Student: The target is a methyltransferase family protein from Paenibacillus taihuensis.

Target sequence: MKAMYRNIHRVLKTGGYSVMFDVHPFMRPFSGEAGTLEVVKPYDKTGPIGDVPRYRWRVQDFVNAIVSSGLSLARLEEMYAVDGTFWVDESDDDVKQPSQAELDSYCDWKSNPLAALPQWLAVRSVK

Starting minibinder: MNEFERVVQEELKGLDKGKPVVFIFRNIKDKDFVQSIVDYVIEKVGEERAKVIKKGNLVIIDVK

Backbone model:
């Protein structure tokens, strides 16, 4: 996890920047099913997860990895899905696809409480 | 993905300024979208400036 930003620092020239796009950490504790806030794991369960392994970075993990690598945090953007397909599992052929009305409702936080939290993170760092 | 495209396009507008940049797409499921961004970057800066690395859940575009 921290090694990624150390490697970015190594390859950037002075004045160069990096932009990382990822799923927002606020999505990680939940099951991800539209319409529910079912918490299935704590926010601080960062990993390793699985055999690869994978890591579930918190917001602080991005910021602290950037700073400890010698980079400066230039900008952090928290973005929302404008399209309900963020919550659709496309890998399961047996799952009935939502109607357009259902997809639109997934972006309305009064219908889908997960939409009240950001879905995407973009982080710009500078050497 | 519309907001994603908007942010990516805003960052790409700076490529004409000659600054080095590294784009990292982590955990992005829409591989066709990411590939379209890769193709666009290469078209804008030329193959000699862009190095693309695909590894696991990462797609990296290193612009020199």
């Amino acid at each position: 996890m921290k090694a990624m930003y150390r490697n970015i620092h190594r390859v950037l020239k002075t004045g160069g920047y990096s932009v990382m796009f990822d799923v927002h950490p606020f999505m990680r504790p939940f099951s991800g099913e539209a319409g529910t806030l079912e918490v299935v794991k704590p926010y601080d369960k960062t990993g390793p997860i699985g055999d690869v392994p994978r890591y579930r970075w918190r917001v602080q993990d991005f910021v602290n990895a950037i700073v400890s690598s010698g980079l400066s945090l230039a900008r952090l953007e928290e973005m929302y899905a404008v399209d309900g397909t963020f919550w659709v599992d496309e890998s399961d052929d047996d799952v009935k696809q939502p109607s357009q009305a259902e997809l639109d409702s997934y972006c309305d936080w009064k219908s889908n409480p997960l939409a009240a939290l950001p879905q995407w993170l973009a982080v710009r760092s500078v050497k | 993905m519309n907001e994603f495209e908007r942010v990516v396009q805003e960052e790409l507008k700076g490529l004409d300024k000659g600054k080095p940049v590294v784009f990292i797409f982590r955990n992005i499921k829409d591989k066709d979208f990411v590939q379209s961004i890769v193709d666009y970057v290469i078209e804008k800066v030329g193959e000699e400036r862009a190095k693309v690395i695909k590894k696991g859940n990462l797609v990296i575009i290193d612009v020199k």

Tutor: All structures and outcomes here are computed predictions, judged at the binding interface, rather than measurements.

Student: What does p.Ile24Val do in the first trial?

Tutor: Ile24, on the binder's first strand, packs against target Ile8 and Met20 and forms backbone hydrogen bonds with Val19 and Phe21. Predicted affinity is about the same, so the starting design remains the current lead. The shorter valine loses Ile8 but keeps Met20 and the backbone pairing, which apparently suffices.

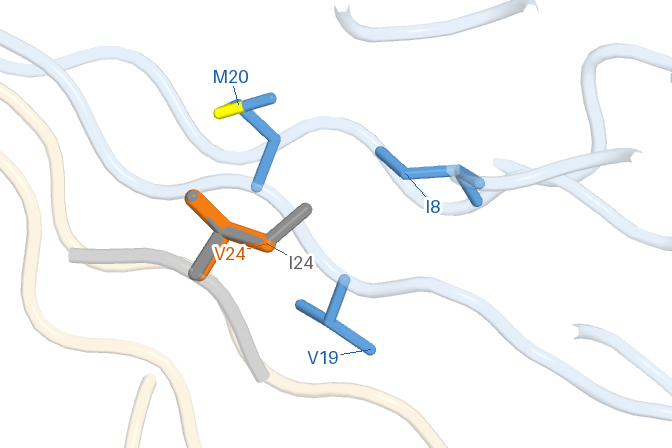
p.Ile24Val near target Ile8, Val19 and Met20, with the old side chain gray, the new one orange and target residues blue. Here and below, any dashes link polar atoms that lie close in one sampled model; the text counts only contacts that most of the models share.

Student: And the charge reversal p.Glu11Lys?

Tutor: Glu11, in the binder's first helix, touches target Val19 and forms a salt bridge with Arg124. The variant is a comparable predicted binder and is not kept. Lys11 touches target Phe21 and pairs with Glu77, though near the positive Arg75. One salt bridge seems to replace another.

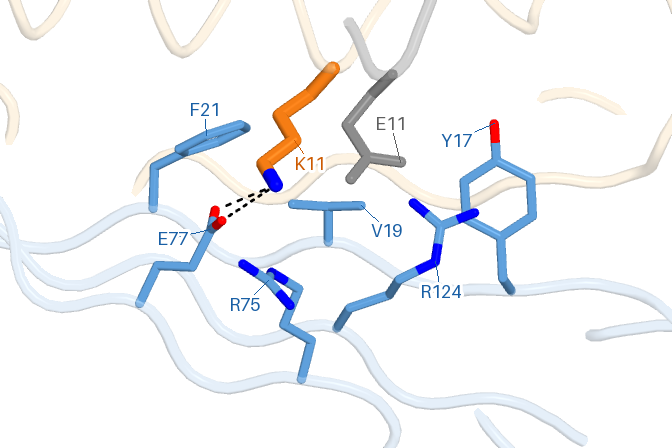
p.Glu11Lys with target Arg75, Glu77 and Arg124.

Student: What about p.Phe4Tyr + p.Val7Ile + p.Ile24Val?

Tutor: Binder Phe4 and Val7, both helical, rest on target Phe21, with Val7 also on Met79; Ile24 meets Ile8 and Met20. Predicted affinity hardly moves, and the current lead stands. Tyr4 spans target Phe21, Met79 and Trp120, while Ile7 keeps only Met79 and Val24 loses Ile8. Gains and losses may cancel.

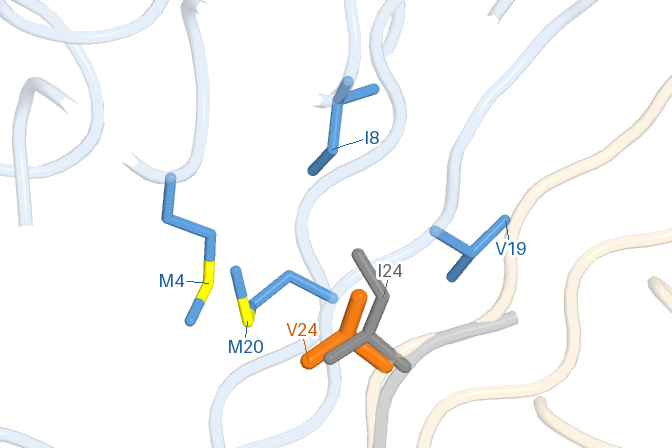
p.Ile24Val with target Met4, Ile8, Val19 and Met20.

Student: How does p.Ile28Val fare?

Tutor: This binder loop residue leans on target Trp120. The variant is expected to bind about as strongly and is set aside. Valine still reaches Trp120, so the extra carbon looks dispensable.

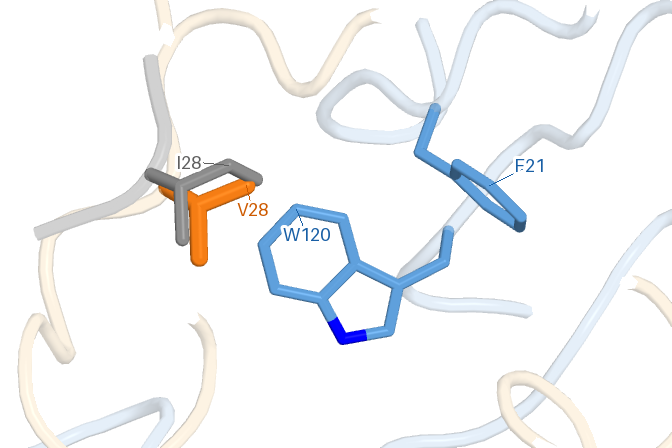
p.Ile28Val beside target Phe21 and Trp120.

Student: And p.Lys13Glu + p.Val21Ala + p.Phe23Ala?

Tutor: Binder Lys13 has no lasting contact; on the strand, Val21 meets target Tyr17 and Phe23 meets Val19. Predicted affinity is essentially unchanged, as is the current lead. Ala21 retains Tyr17, Glu13 grazes it, and Ala23 only brushes Val19. Bulk at 21 and 23 appears unnecessary.

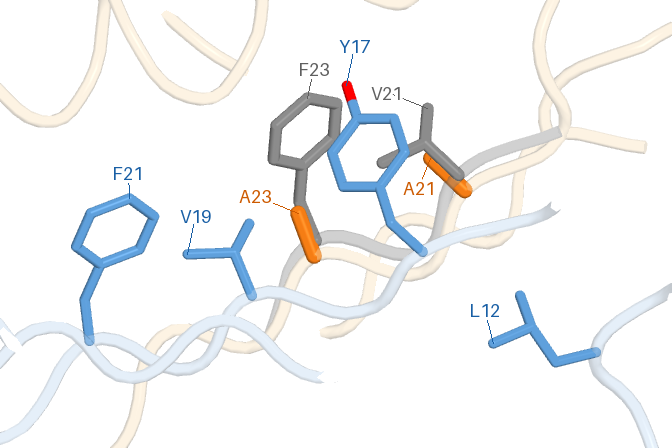
p.Val21Ala and p.Phe23Ala near target Tyr17 and Val19.

Student: What comes of p.Phe4Asp + p.Ile24Gln + p.Leu58Glu?

Tutor: Phe4 contacts target Phe21, Ile24 contacts Ile8 and Met20, and Leu58, on the binder's third strand, contacts Met4. This is a poorer predicted binder, and it is dropped. Asp4 leaves target Phe21 to hydrogen-bond with Trp120, Gln24 trades Ile8 for Met4, and Glu58 makes no stable contact. Polar groups probably suit these greasy surfaces badly, though no single mutation can be blamed.

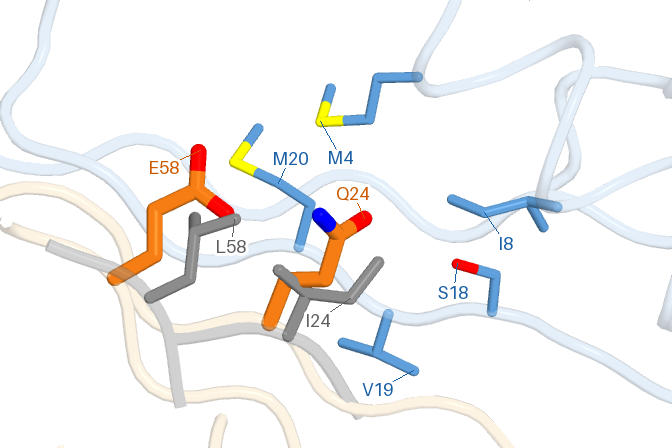
p.Ile24Gln and p.Leu58Glu near target Met4, Ile8 and Met20.

Student: Next, p.Glu3Tyr + p.Val8Trp + p.Phe23Arg?

Tutor: The original binder residues lie against target Met79, Phe21 and Val19, respectively. Predicted affinity is far lower, so the current lead stays. The binder cannot be placed reliably, leaving no contacts to interpret. Crowding by tryptophan at target Phe21 is one guess.

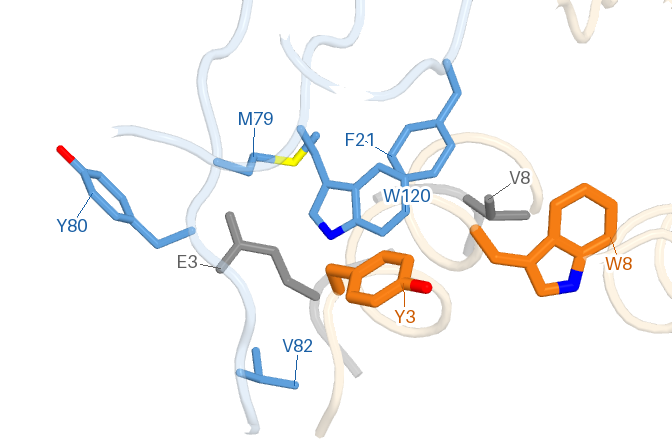
p.Glu3Tyr and p.Val8Trp with target Phe21, Met79 and Trp120.

Student: What happens with p.Asn2Leu + p.Phe4Trp + p.Glu11Leu?

Tutor: Binder Asn2 touches target Val82, Phe4 touches Phe21, and Glu11 pairs with Arg124. The variant is expected to be a weaker binder and is discarded. The binder shifts: Leu2 loses its contact, Trp4 sits on target Met79 and Val82, and Leu11 on Phe21, Glu77 and Ala122. Binder positions 4, 7 and 8 all leave target Phe21, which, with the missing salt bridge, may explain the decline.

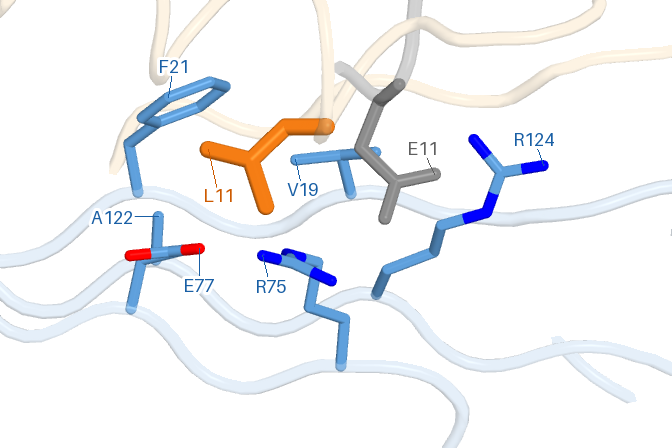
p.Glu11Leu near target Phe21, Glu77, Ala122 and Arg124, with the old binder superimposed on the new pose.

Student: And p.Glu3Ile + p.Val22Ser + p.Phe25Gln?

Tutor: Binder Glu3 meets target Met79 and Phe25 meets Phe21. Val22 packs against target Leu12 while its backbone pairs with Tyr17 and Val19. The result is a much poorer predicted binder and is not kept. No dependable arrangement emerges. Serine and glutamine may strip the strand of hydrophobic support, but that is conjecture.

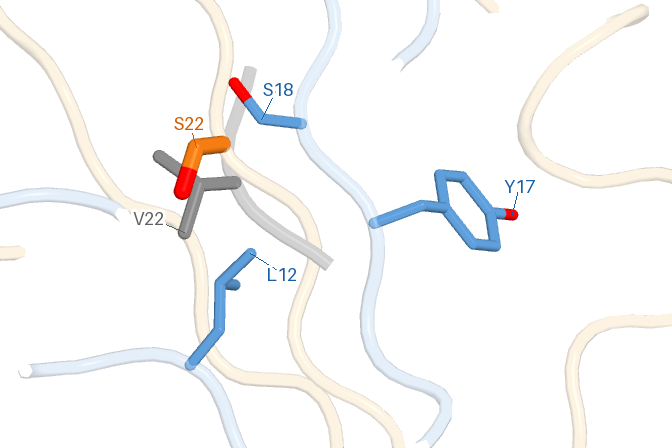
p.Val22Ser with target Leu12, Tyr17 and Ser18.

Student: What about p.Val22Ile alone?

Tutor: This is the same strand valine, facing target Leu12. Predicted affinity is much higher, and the variant becomes the current lead. Ile22 preserves the packing and backbone pairing, and adds a hydrogen bond to target Ser18, though that also appeared in trials with no gain. Isoleucine favors strands and may fill the space by Leu12 better; the contacts alone do not explain so large an effect.

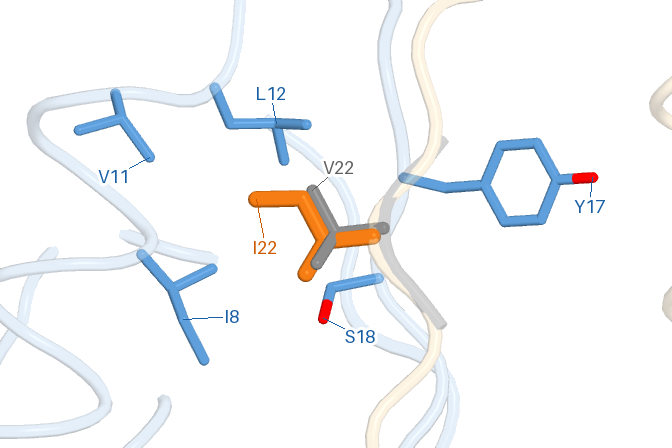
p.Val22Ile among target Ile8, Val11, Leu12, Tyr17 and Ser18.

Student: Building on that, p.Val7Ile + p.Lys19Arg + p.Val38Ile?

Tutor: Binder Val7 now touches target Glu77 and Met79, loop residue Lys19 grazes Gly15 and Tyr17, and Val38, in the second helix, has no persistent contact. This is a better predicted binder, so all three mutations join the current lead. Ile7 reaches target Phe21, Glu77 and Arg124, and binder Glu10 gains a salt bridge to Arg124. Arg19 only skims target Gly15, and Ile38 stays uninvolved. Ile7 is a plausible contributor, but it is not isolated, and an earlier combination containing it made no difference.

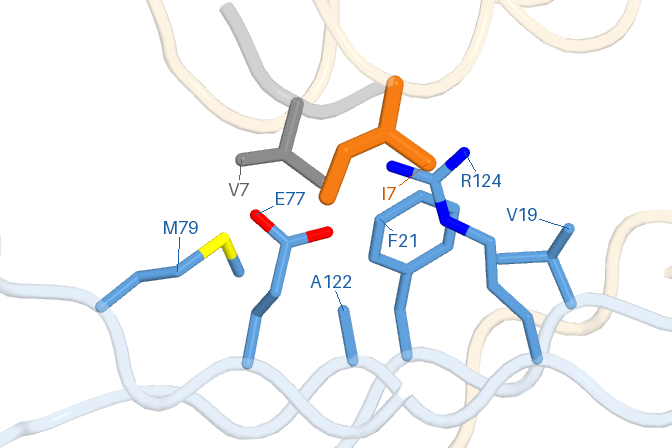
p.Val7Ile with target Phe21, Glu77, Met79 and Arg124.

Student: How about p.Arg6Glu + p.Pro20Met + p.Phe23Tyr?

Tutor: Binder Arg6 forms a salt bridge with target Glu77, loop residue Pro20 rests on Lys13 and Gly16, and Phe23 on Val19. The variant is expected to be a far weaker binder, and the current lead holds. The binder repositions, with Met20 against target Val11, Leu12 and Lys13, and Tyr23 against Val19 and Phe21. Glu6 has no partner, and binder Ile7 loses target Phe21 and Arg124. Losing the salt bridge and proline's rigidity could both matter.

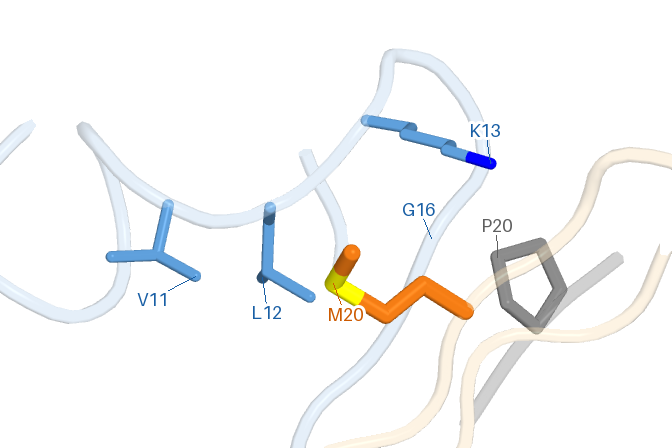
p.Pro20Met beside target Val11, Leu12, Lys13 and Gly16.

Student: And p.Ile7Gly + p.Phe23Tyr + p.Arg26Lys?

Tutor: Ile7 contacts target Phe21, Glu77 and Arg124, and Phe23 contacts Val19. On the strand, binder Arg26 packs against target Met4, Met20 and Trp57, pairs with Asp22 and hydrogen-bonds to Tyr55's backbone. Predicted affinity is lower, so these are not adopted. Tyr23 keeps target Val19, but Gly7 makes only glancing contact. Lys26 retains the salt bridge yet loses target Met20, Trp57 and Tyr55. Glycine likely leaves a gap and loosens the helix, while lysine lacks arginine's broad hydrogen-bonding tip.

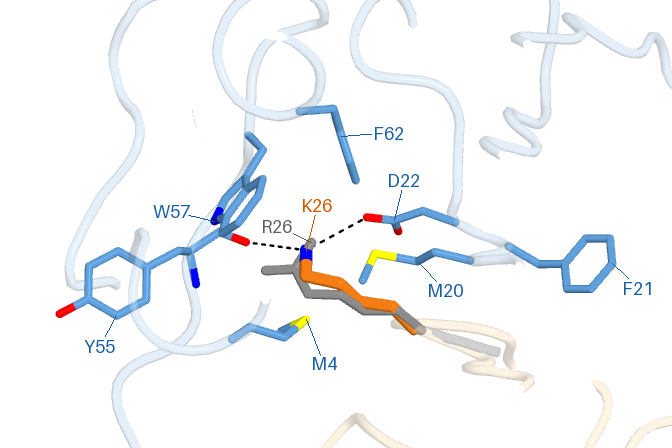
p.Arg26Lys with target Met20, Asp22, Tyr55 and Trp57.

Student: What does p.Phe4Leu + p.Glu10Lys + p.Glu11Lys give?

Tutor: Binder Phe4 now spans target Phe21, Met79 and Trp120, and both glutamates pair with Arg124. It gives a much poorer predicted binder, which is left behind. Leu4 keeps only target Trp120, Lys10 finds no partner, and Lys11 pairs with Glu77, which binder Arg6 loses. Lys11 alone was tolerated earlier, so removing both acids along with the aromatic ring may be the problem.

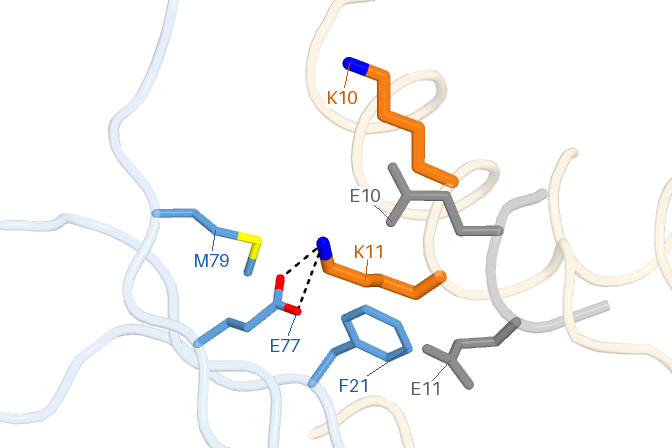
p.Glu10Lys and p.Glu11Lys near target Phe21, Glu77 and Met79, with the old binder overlaid on the new pose.

Student: And p.Glu10Lys + p.Arg19Ile + p.Phe25Tyr?

Tutor: Binder Glu10 pairs with target Arg124, Arg19 brushes Gly15, and Phe25 lies on Phe21. A weaker binder is expected, and the current lead is retained. Lys10 pairs with target Glu77 but approaches Arg75, Ile19 meets Tyr17, and Tyr25 keeps Phe21. Binder Phe4 slips off target Phe21, so charge repulsion and disturbed helix packing may share responsibility.

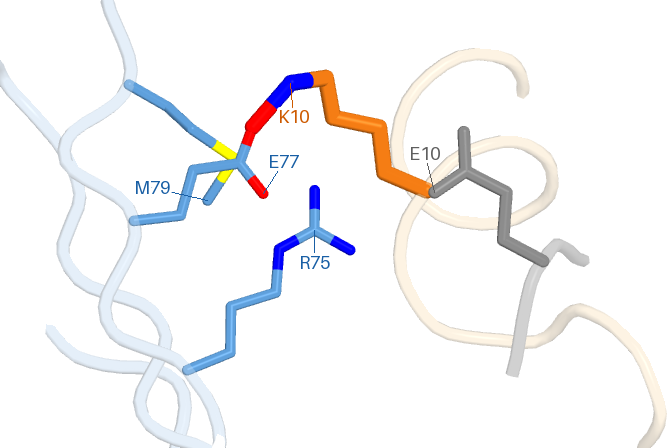
p.Glu10Lys near target Arg75, Glu77 and Met79, with the old binder aligned to the new pose.

Student: What about p.Ile7Met + p.Arg26Met + p.Asn27Lys?

Tutor: Ile7 lies against target Phe21, Glu77 and Arg124, while binder Arg26 and Asn27 both bond with target Asp22. Predicted affinity is much lower, and the variant is not kept. Its placement is too uncertain to assign contacts. Methionine cannot form arginine's salt bridge, so disruption around Asp22 is a possible cause.

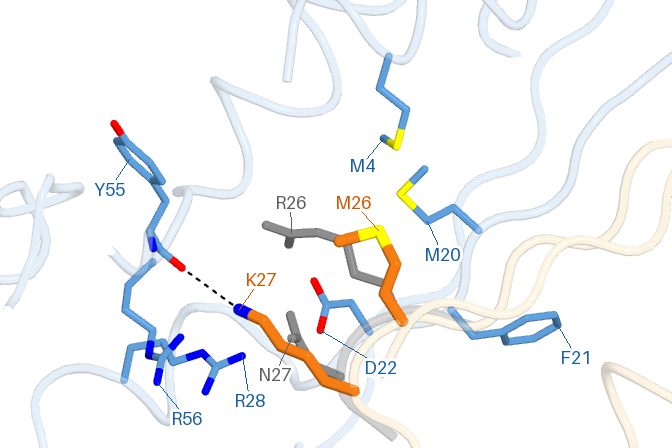
p.Arg26Met and p.Asn27Lys with target Asp22, Arg28 and Tyr55.

Student: Which design is best overall?

Tutor: The one carrying p.Val7Ile + p.Lys19Arg + p.Val22Ile + p.Val38Ile. It is a far better predicted binder than the start, with a confidently modelled interface.

Its sequence: MNEFERIVQEELKGLDKGRPVIFIFRNIKDKDFVQSIIDYVIEKVGEERAKVIKKGNLVIIDVK

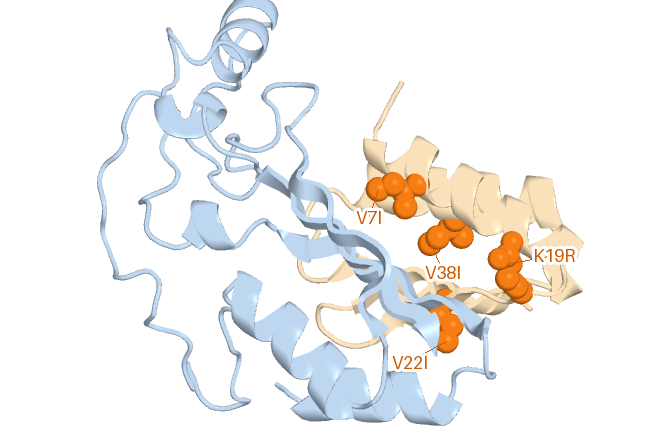
The whole final complex, with the target pale blue, the binder pale orange and side chains that differ from the start as orange spheres.

Student: So what does this target want from a binder?

Tutor: The predictions favor a strand whose backbone, at binder positions 20, 22, 24 and 26, pairs with target Tyr17, Val19 and Phe21. Isoleucine at 22, against target Leu12, is the one gain traced to a single mutation. Position 24 takes isoleucine or valine, while 21 and 23 tolerate alanine.

They also favor hydrophobic cover for target Phe21: phenylalanine or tyrosine at binder position 4, branched side chains at 7 and 8, and phenylalanine at 25. Around that patch, the best design pairs Arg6 with target Glu77, Glu10 and Glu11 with target Arg124, and Arg26 and Asn27 with target Asp22.

The warnings come from combined mutations, so they are less certain. The predictions disfavor polar replacements at the hydrophobic contacts, tryptophan at binder position 4 or 8, glycine at 7, lysine at 10, and giving up Pro20 or Arg26.